A helical surface that mixes nonpolar and charged side chains poses a double problem: a binder has to cover the greasy parts without stranding a charge away from water or a partner. The surface here belonged to a hemerythrin domain-containing protein from Eisenbacteria bacterium.

Target sequence: MTMGQPSQQSTGALRAEHEKILASVRAHAERVEKLHEQPTPQQMAIARELLEYVRKQVAPHARAEEYTLYPAADWAAGEGSHLTEVPRFEHQLVTRSCDALDKAIQTGVPAGKLMRLCYAILGIIEAHFAATEEVLLPYLDKKFDGARFEKEVLTPLRAERGAKR

Starting minibinder, 81 residues: MKKKKLTKKEKRELYILEALLLMAIAKLKYAKKKGSSSYLLELAKQHYSSVKTYFPAYKSYEVDFDLKELYDEFEELLYNN

The predicted pose of the binder on its target:
């Protein structure tokens, strides 16, 4: 009679952390939506704030996932699995999009191109987290209970995220 | 008579569609360059199918020129191999 419990509860704390990040991403989308209405210095400030948020909050989280969550997910999916090949590549796409936005800010591109680059970052991140929740995390929910996931994956992830020199 | 102006919501959705197309292009290039599994190629095709479904809805708007360039790039990569 133990099969009635949803296994997705094990990764619940991580899902909540992703929702917090996504809420911040969506808040930036609202500011980008109004970017063309601003004087040029404020256009660059809005774009810079998004860039710094992603580099400061999203990139360290993504790097920590590669050292902790992703090995656990590949193990959970079975020996020889390449399950995390896709999300690892998506982290590279975020980095490349941030670099493109950074160059655009430095060169002073028109508002339309700046907005396009900002929305590309926001869309990639949103799609990435949706795929993580739909594809990746269910494998972990099946193999971990909540206490083990917290101790063996999430606590190391948080330590790795904060271990930057 | 003038072209329909995008609402704020429509503009955001158009740029999200662009992000999906950028992901599809990148995944296709990666699959070809690395000899990666057919899994990445299939995901790129799924993203392309999603873009293809939504793209005609936005062709009549004044703002689809950049999206068209990305769309053409993906098709060239997909079909000229």

All structures were computed, so every effect on binding is a prediction, not a measurement. Each mutant was built from the running best and compared with it, and substitutions always refer to the binder.

## A19G+Y30F

Both substitutions lay in helix 1 of the starting design, which had no reliable binding pose from which to read contacts. Predicted affinity increased greatly, and the mutant became the running best. F30 packed against target E85, V86 and F89, while G19 grazed A120, G123 and I124. Losing a methyl may have let the helices approach, and losing a hydroxyl may have eased burial, but the pair did not separate these effects.

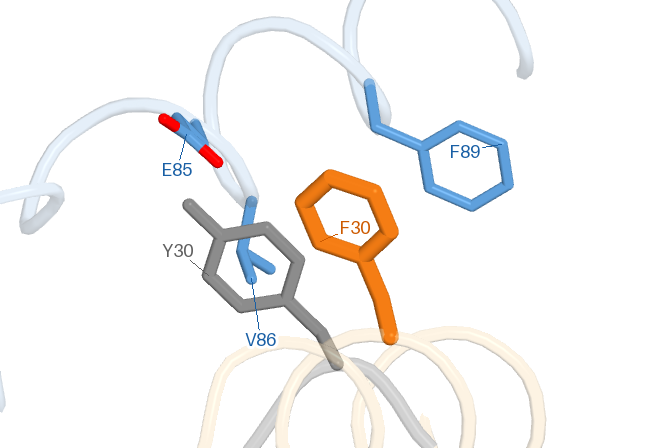
Y30F near target E85, V86 and F89, with the old binder overlaid on the new pose, the old side chain gray, the new one orange and target residues blue. The close-ups each come from a single predicted structure, whose polar contacts are dashed; the text follows the consensus of the predictions, so the two can differ.

## G19L+F30L+D64M

Binder G19 lay by target G123, F30 covered the V86 patch, and the loop residue D64 brushed target R116. The mutant was predicted to weaken binding greatly and was dropped. No dependable pose remained, perhaps because leucine could not fit at position 19.

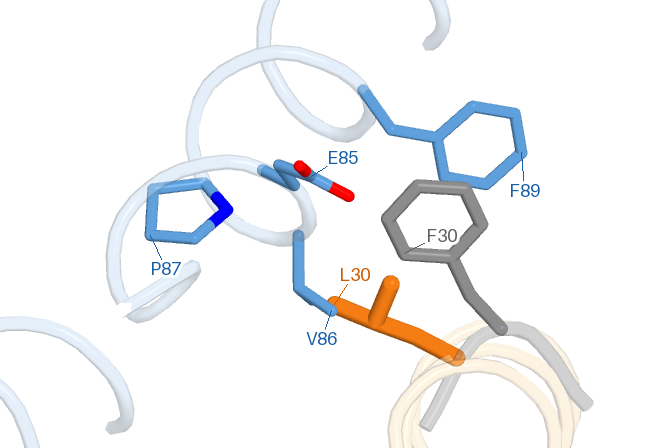
F30L overlaid on the earlier pose, near target E85, V86, P87 and F89.

## Q46E

In binder helix 2, Q46 only skimmed target E134. Predicted affinity was essentially unchanged, and glutamine stayed. E46 also barely reached E134, which may explain why the like charges were tolerated. Binder E18 and H47 gained contacts with target R116 and A131, respectively.

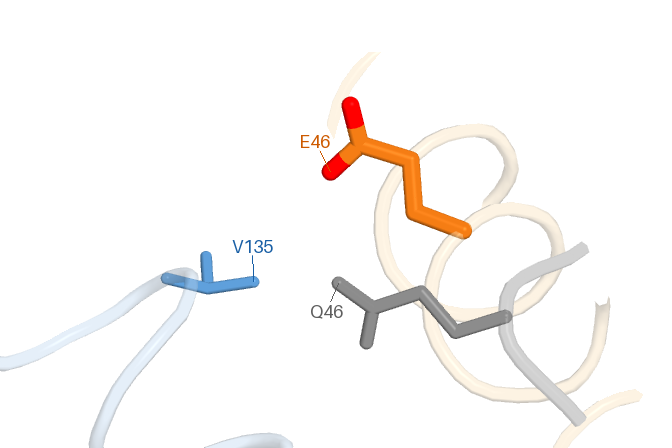
Q46E near target V135, with the old binder overlaid on the new pose.

## R12Y+G19I

In helix 1, R12 formed a salt bridge with target E33 and leaned on Y119, while G19 faced target G123. Predicted affinity decreased sharply, and neither substitution was kept. The binder could not be placed reliably. Lost charge pairing, crowding at position 19, or both could have been responsible.

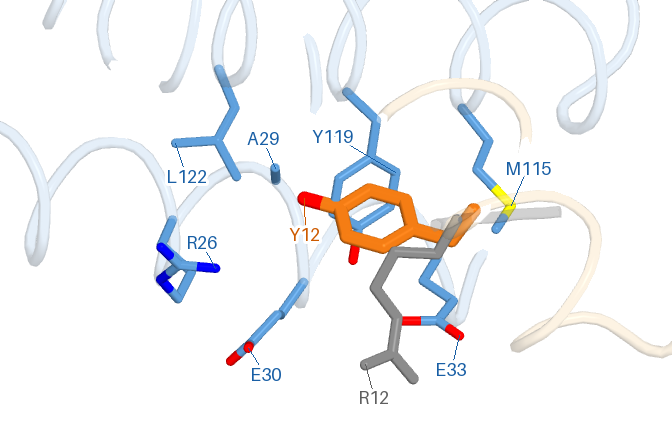
R12Y overlaid on the earlier pose, among target residues including E33, M115 and Y119.

## Y15I

Binder Y15, in helix 1, rested against target M115 and R116. This substitution was predicted to weaken binding greatly, so tyrosine stayed. The model no longer gave a convincing complex. A short, branched isoleucine probably could not cover those two long side chains as the flat ring had.

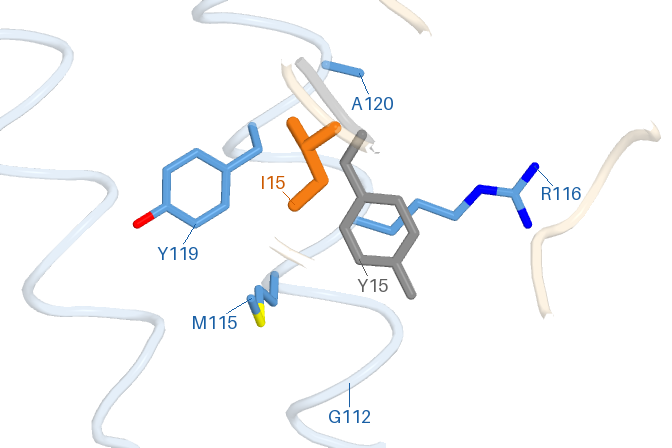
Y15I overlaid on the earlier pose, near target M115, R116 and Y119.

## G19I+A26D+K34Y

Along helix 1, G19 bordered target G123, A26 touched target F89, and K34 paired with target E85. A large decrease in predicted affinity ruled the mutant out, and its pose was uncertain. Each substitution carried a plausible cost: bulk in a tight space, a charge against an aromatic ring, and a lost salt bridge.

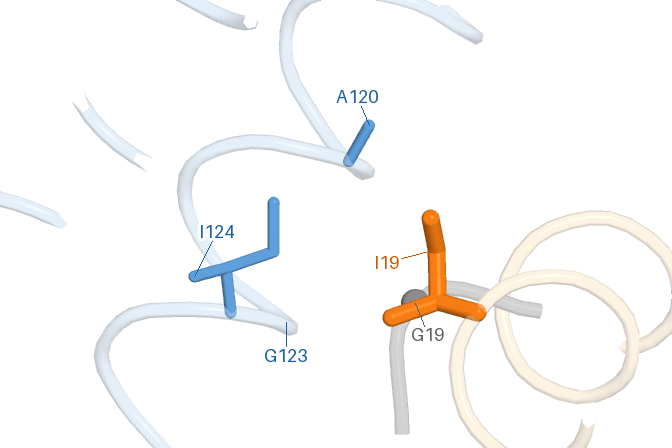
G19I with target A120, G123 and I124.

## K8N+M23I+F30L

In helix 1, K8 hydrogen-bonded to the target's E33 backbone, M23 nestled among target E90, L93, I124 and A127, and F30 covered the V86 patch. Predicted affinity decreased steeply, and the set was discarded. No trustworthy pose emerged. F30L had now appeared in two such mutants, though never alone.

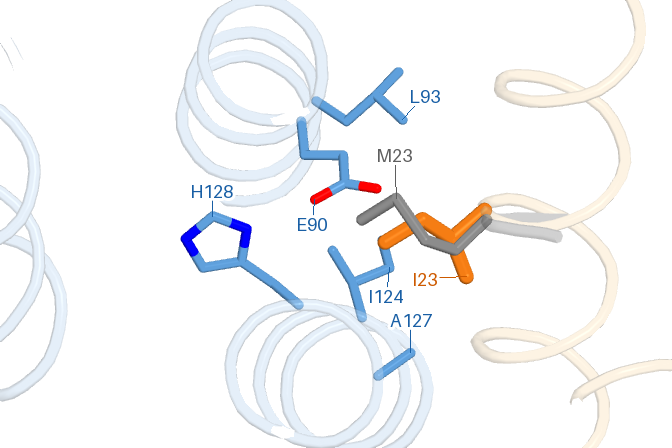
M23I with target E90, L93, I124, A127 and H128.

## K8I

This mutant replaced only K8, the binder's hydrogen-bond donor to the backbone of target E33. It was predicted to strengthen binding and became the running best. I8 packed against target E33, H36 and M115, and binder M23 gained contact with target H128. Nonpolar packing apparently outweighed the hydrogen bond.

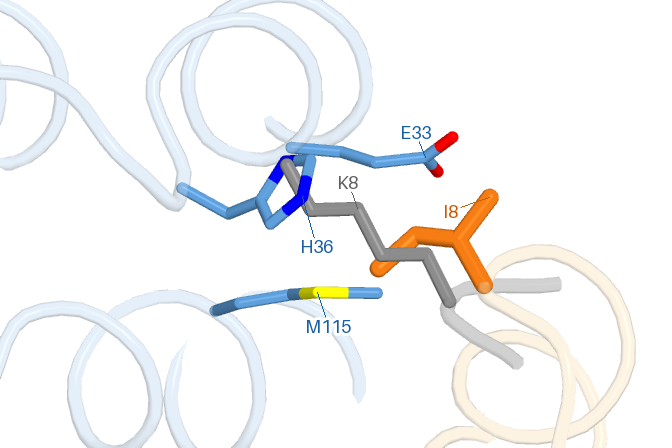
K8I with target E33, H36 and M115.

## K11N

K11, in helix 1, made only glancing contact with target M115. Predicted affinity decreased greatly, and lysine was retained. N11 held no lasting contact. Binder Y15 gained target Y119, while binder D64 lost a backbone hydrogen bond with target R116. These shifts hardly explained so large an effect; asparagine's poor helix propensity may have contributed.

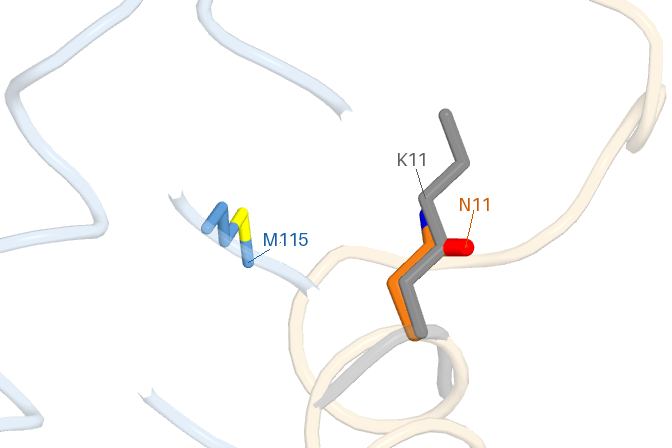
K11N beside target M115.

## I16Y+K34N+D64Y

Binder I16 sat against target Y119 and L122, K34 now barely reached target E85, and D64 shared a backbone hydrogen bond with target R116. The combination was predicted to weaken binding greatly and was not kept. Y16 lay across target L122, G123 and E126, hydrogen-bonding to the last, while N34 and Y64 made no steady contact. Target R116 lost binder F65 but paired with D66. The new polar contacts apparently did not repay the losses.

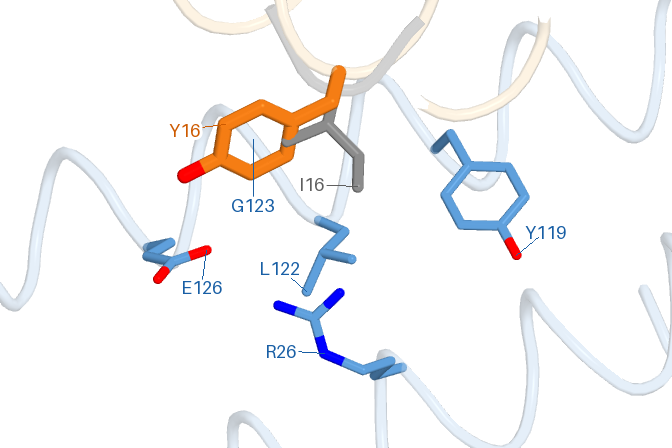
I16Y with target R26, Y119, L122, G123 and E126.

## I8Q+G19R

Binder I8 touched target E33, H36 and M115, and G19 lay close to target A120, G123 and I124. Predicted affinity decreased sharply, leaving the running best in place. There was no credible pose, as in every mutant that enlarged position 19. That pattern suggested a lack of room, although other substitutions were always present.

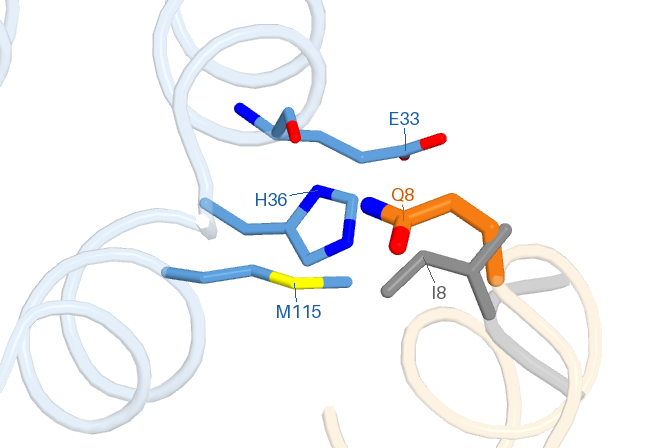
I8Q overlaid on the earlier pose, near target E33, H36 and M115.

## L22I+Q46K+D64P

L22 in helix 1 had no stable target contact, Q46 skimmed target E134, and D64 had its backbone hydrogen bond with target R116. Predicted affinity increased greatly, and all three substitutions were carried forward. I22 reached target I124, K46 formed a salt bridge with target E134, and P64 packed against target R116.

Elsewhere, binder L20 and H47 gained target G123 and A131, respectively, and target R116 exchanged contact with binder F65 for a salt bridge with D66. Added packing, complementary charge and a stiffer loop could each have helped, but none was tested alone.

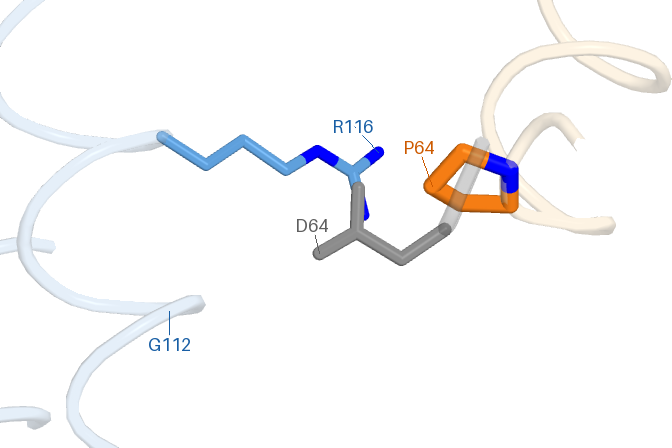
D64P with target G112 and R116.

## I8V+Y39W

Binder I8 contacted target E33, H36 and M115, while Y39 in helix 2 grazed target L83. Predicted affinity held about level, and neither substitution was adopted. V8 retained only E33, and W39 still barely met L83. Binder K46 lost its salt bridge while E18 gained contact with target R116, possibly offsetting some of the loss.

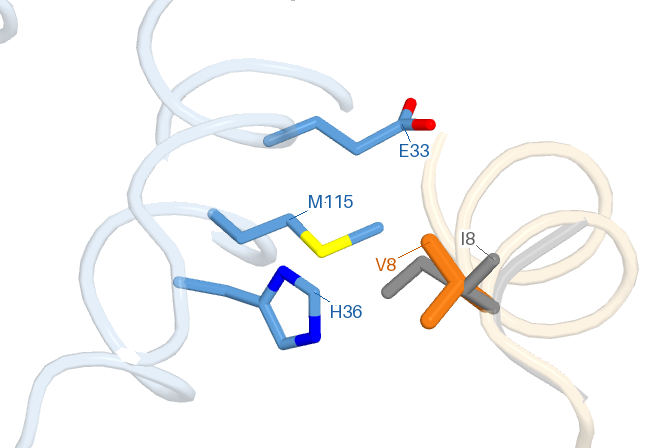
I8V with target E33, H36 and M115.

## M23L+K27R+Y39E

Binder M23 lay among target E90, L93, I124, A127 and H128; K27 touched target V86 and paired with E90; Y39 brushed target L83. With little change in predicted affinity, the running best stood. L23 lost only L93, and R27 kept the salt bridge and hydrogen-bonded to the target's A127 backbone. E39 met target L83 and Y139, hydrogen-bonding to the latter. Gains and losses may have balanced.

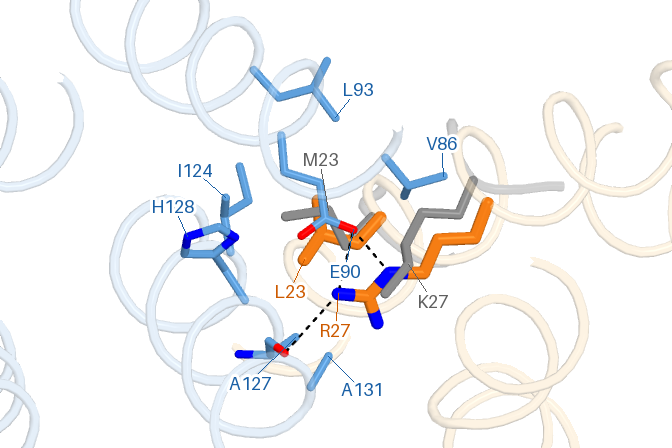
M23L+K27R among target residues including V86, E90, L93, I124 and A127.

## F30Y+Y39L

Binder F30 covered target E85, V86 and F89, and Y39 lay at the edge of target L83. The pair was predicted to leave binding much the same and was set aside. Y30 kept V86 and F89, L39 settled against L83, and binder H47 lost target A131. Tolerance of the original tyrosine hinted that A19G had mattered more in the first mutant, though the background now differed.

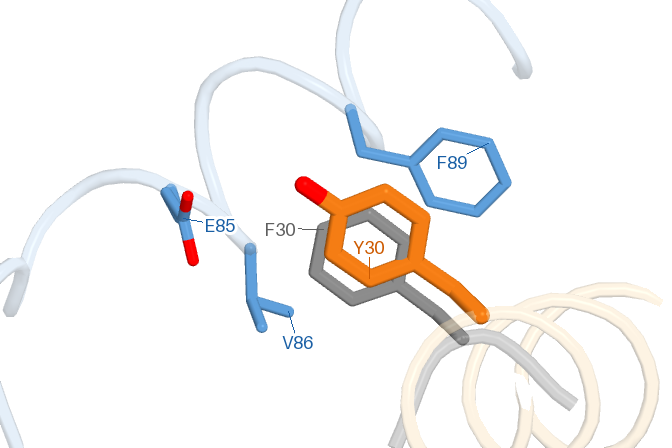
F30Y with target E85, V86 and F89.

## K27R

In helix 1, K27 lay against target V86 and formed a salt bridge with E90. Predicted affinity scarcely moved, so lysine remained. R27 preserved those contacts and added a hydrogen bond to the backbone of target A127. Either positive side chain seemed sufficient.

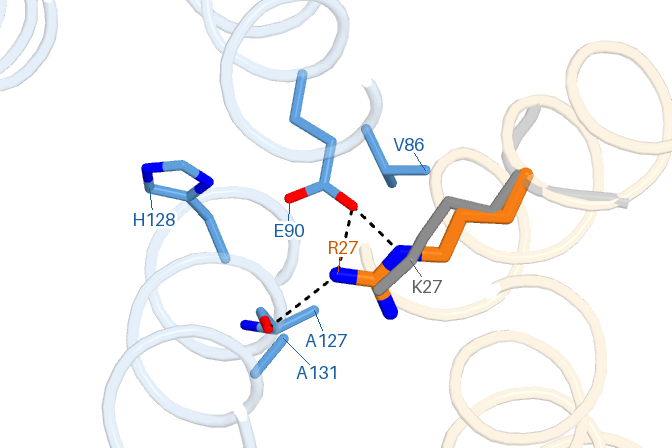
K27R with target V86, E90, A127, H128 and A131.

## I16L+L20V

In helix 1, I16 touched target Y119 and L122, and L20 covered target G123 and A127. No appreciable change in affinity was predicted, and the pair was not kept. L16 held the same partners, while V20 only grazed its own. Modest reshaping of these aliphatic side chains appeared tolerable.

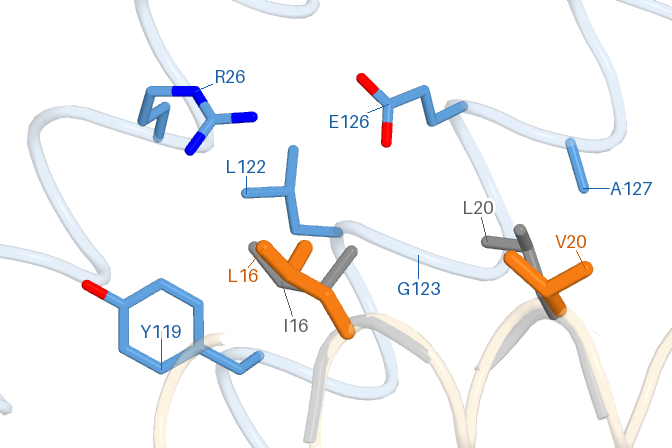
I16L+L20V among target residues including Y119, L122, G123 and A127.

## R12W

Binder R12 paired with target E33 and rested on Y119. Tryptophan was predicted to weaken binding greatly, and arginine stayed. W12 packed against target M115 and Y119, but the salt bridge vanished and binder I8 lost contact with E33. An aromatic ring probably could not replace the charge pair, consistent with the earlier mutant containing R12Y.

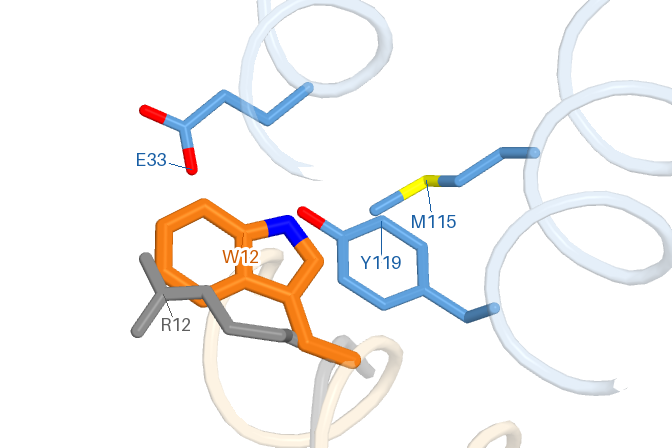
R12W with target E33, M115 and Y119.

## What the predictions favor

The best design overall was K8I+A19G+L22I+Y30F+Q46K+D64P, with a confidently modelled interface and far higher predicted affinity than the start.

Final sequence: MKKKKLTIKEKRELYILEGLLIMAIAKLKFAKKKGSSSYLLELAKKHYSSVKTYFPAYKSYEVPFDLKELYDEFEELLYNN

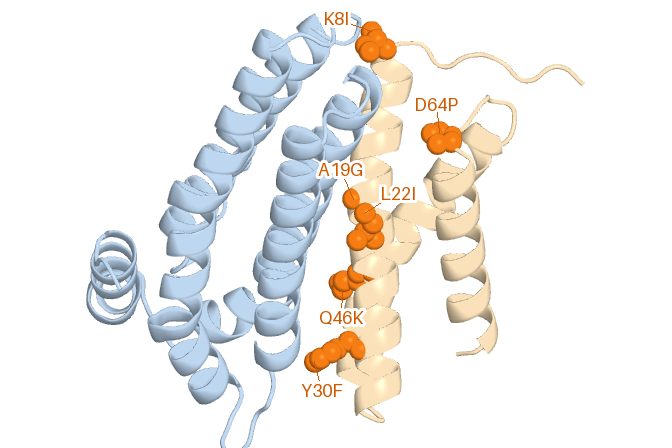
The final complex, with the target pale blue, the binder pale orange and side chains that differ from the start as orange spheres.

The predictions favored a largely nonpolar face on binder helix 1: aliphatic side chains at 8, 16, 20 and 22, methionine or leucine at 23, and aromatic rings at 15, against target M115 and R116, and at 30, against target V86 and F89. Glycine at 19 appeared to suit the close approach to target G123.

Around that face, the favored design matched charges, setting binder R12, K27, K34 and K46 against target E33, E90, E85 and E134, respectively, and binder E18 and D66 against target R116, with P64 packed alongside. The clearest substitutions to avoid, each tested alone, were R12W, Y15I and K11N. Bulk at position 19 was also consistently disfavored, though only ever tried in combinations.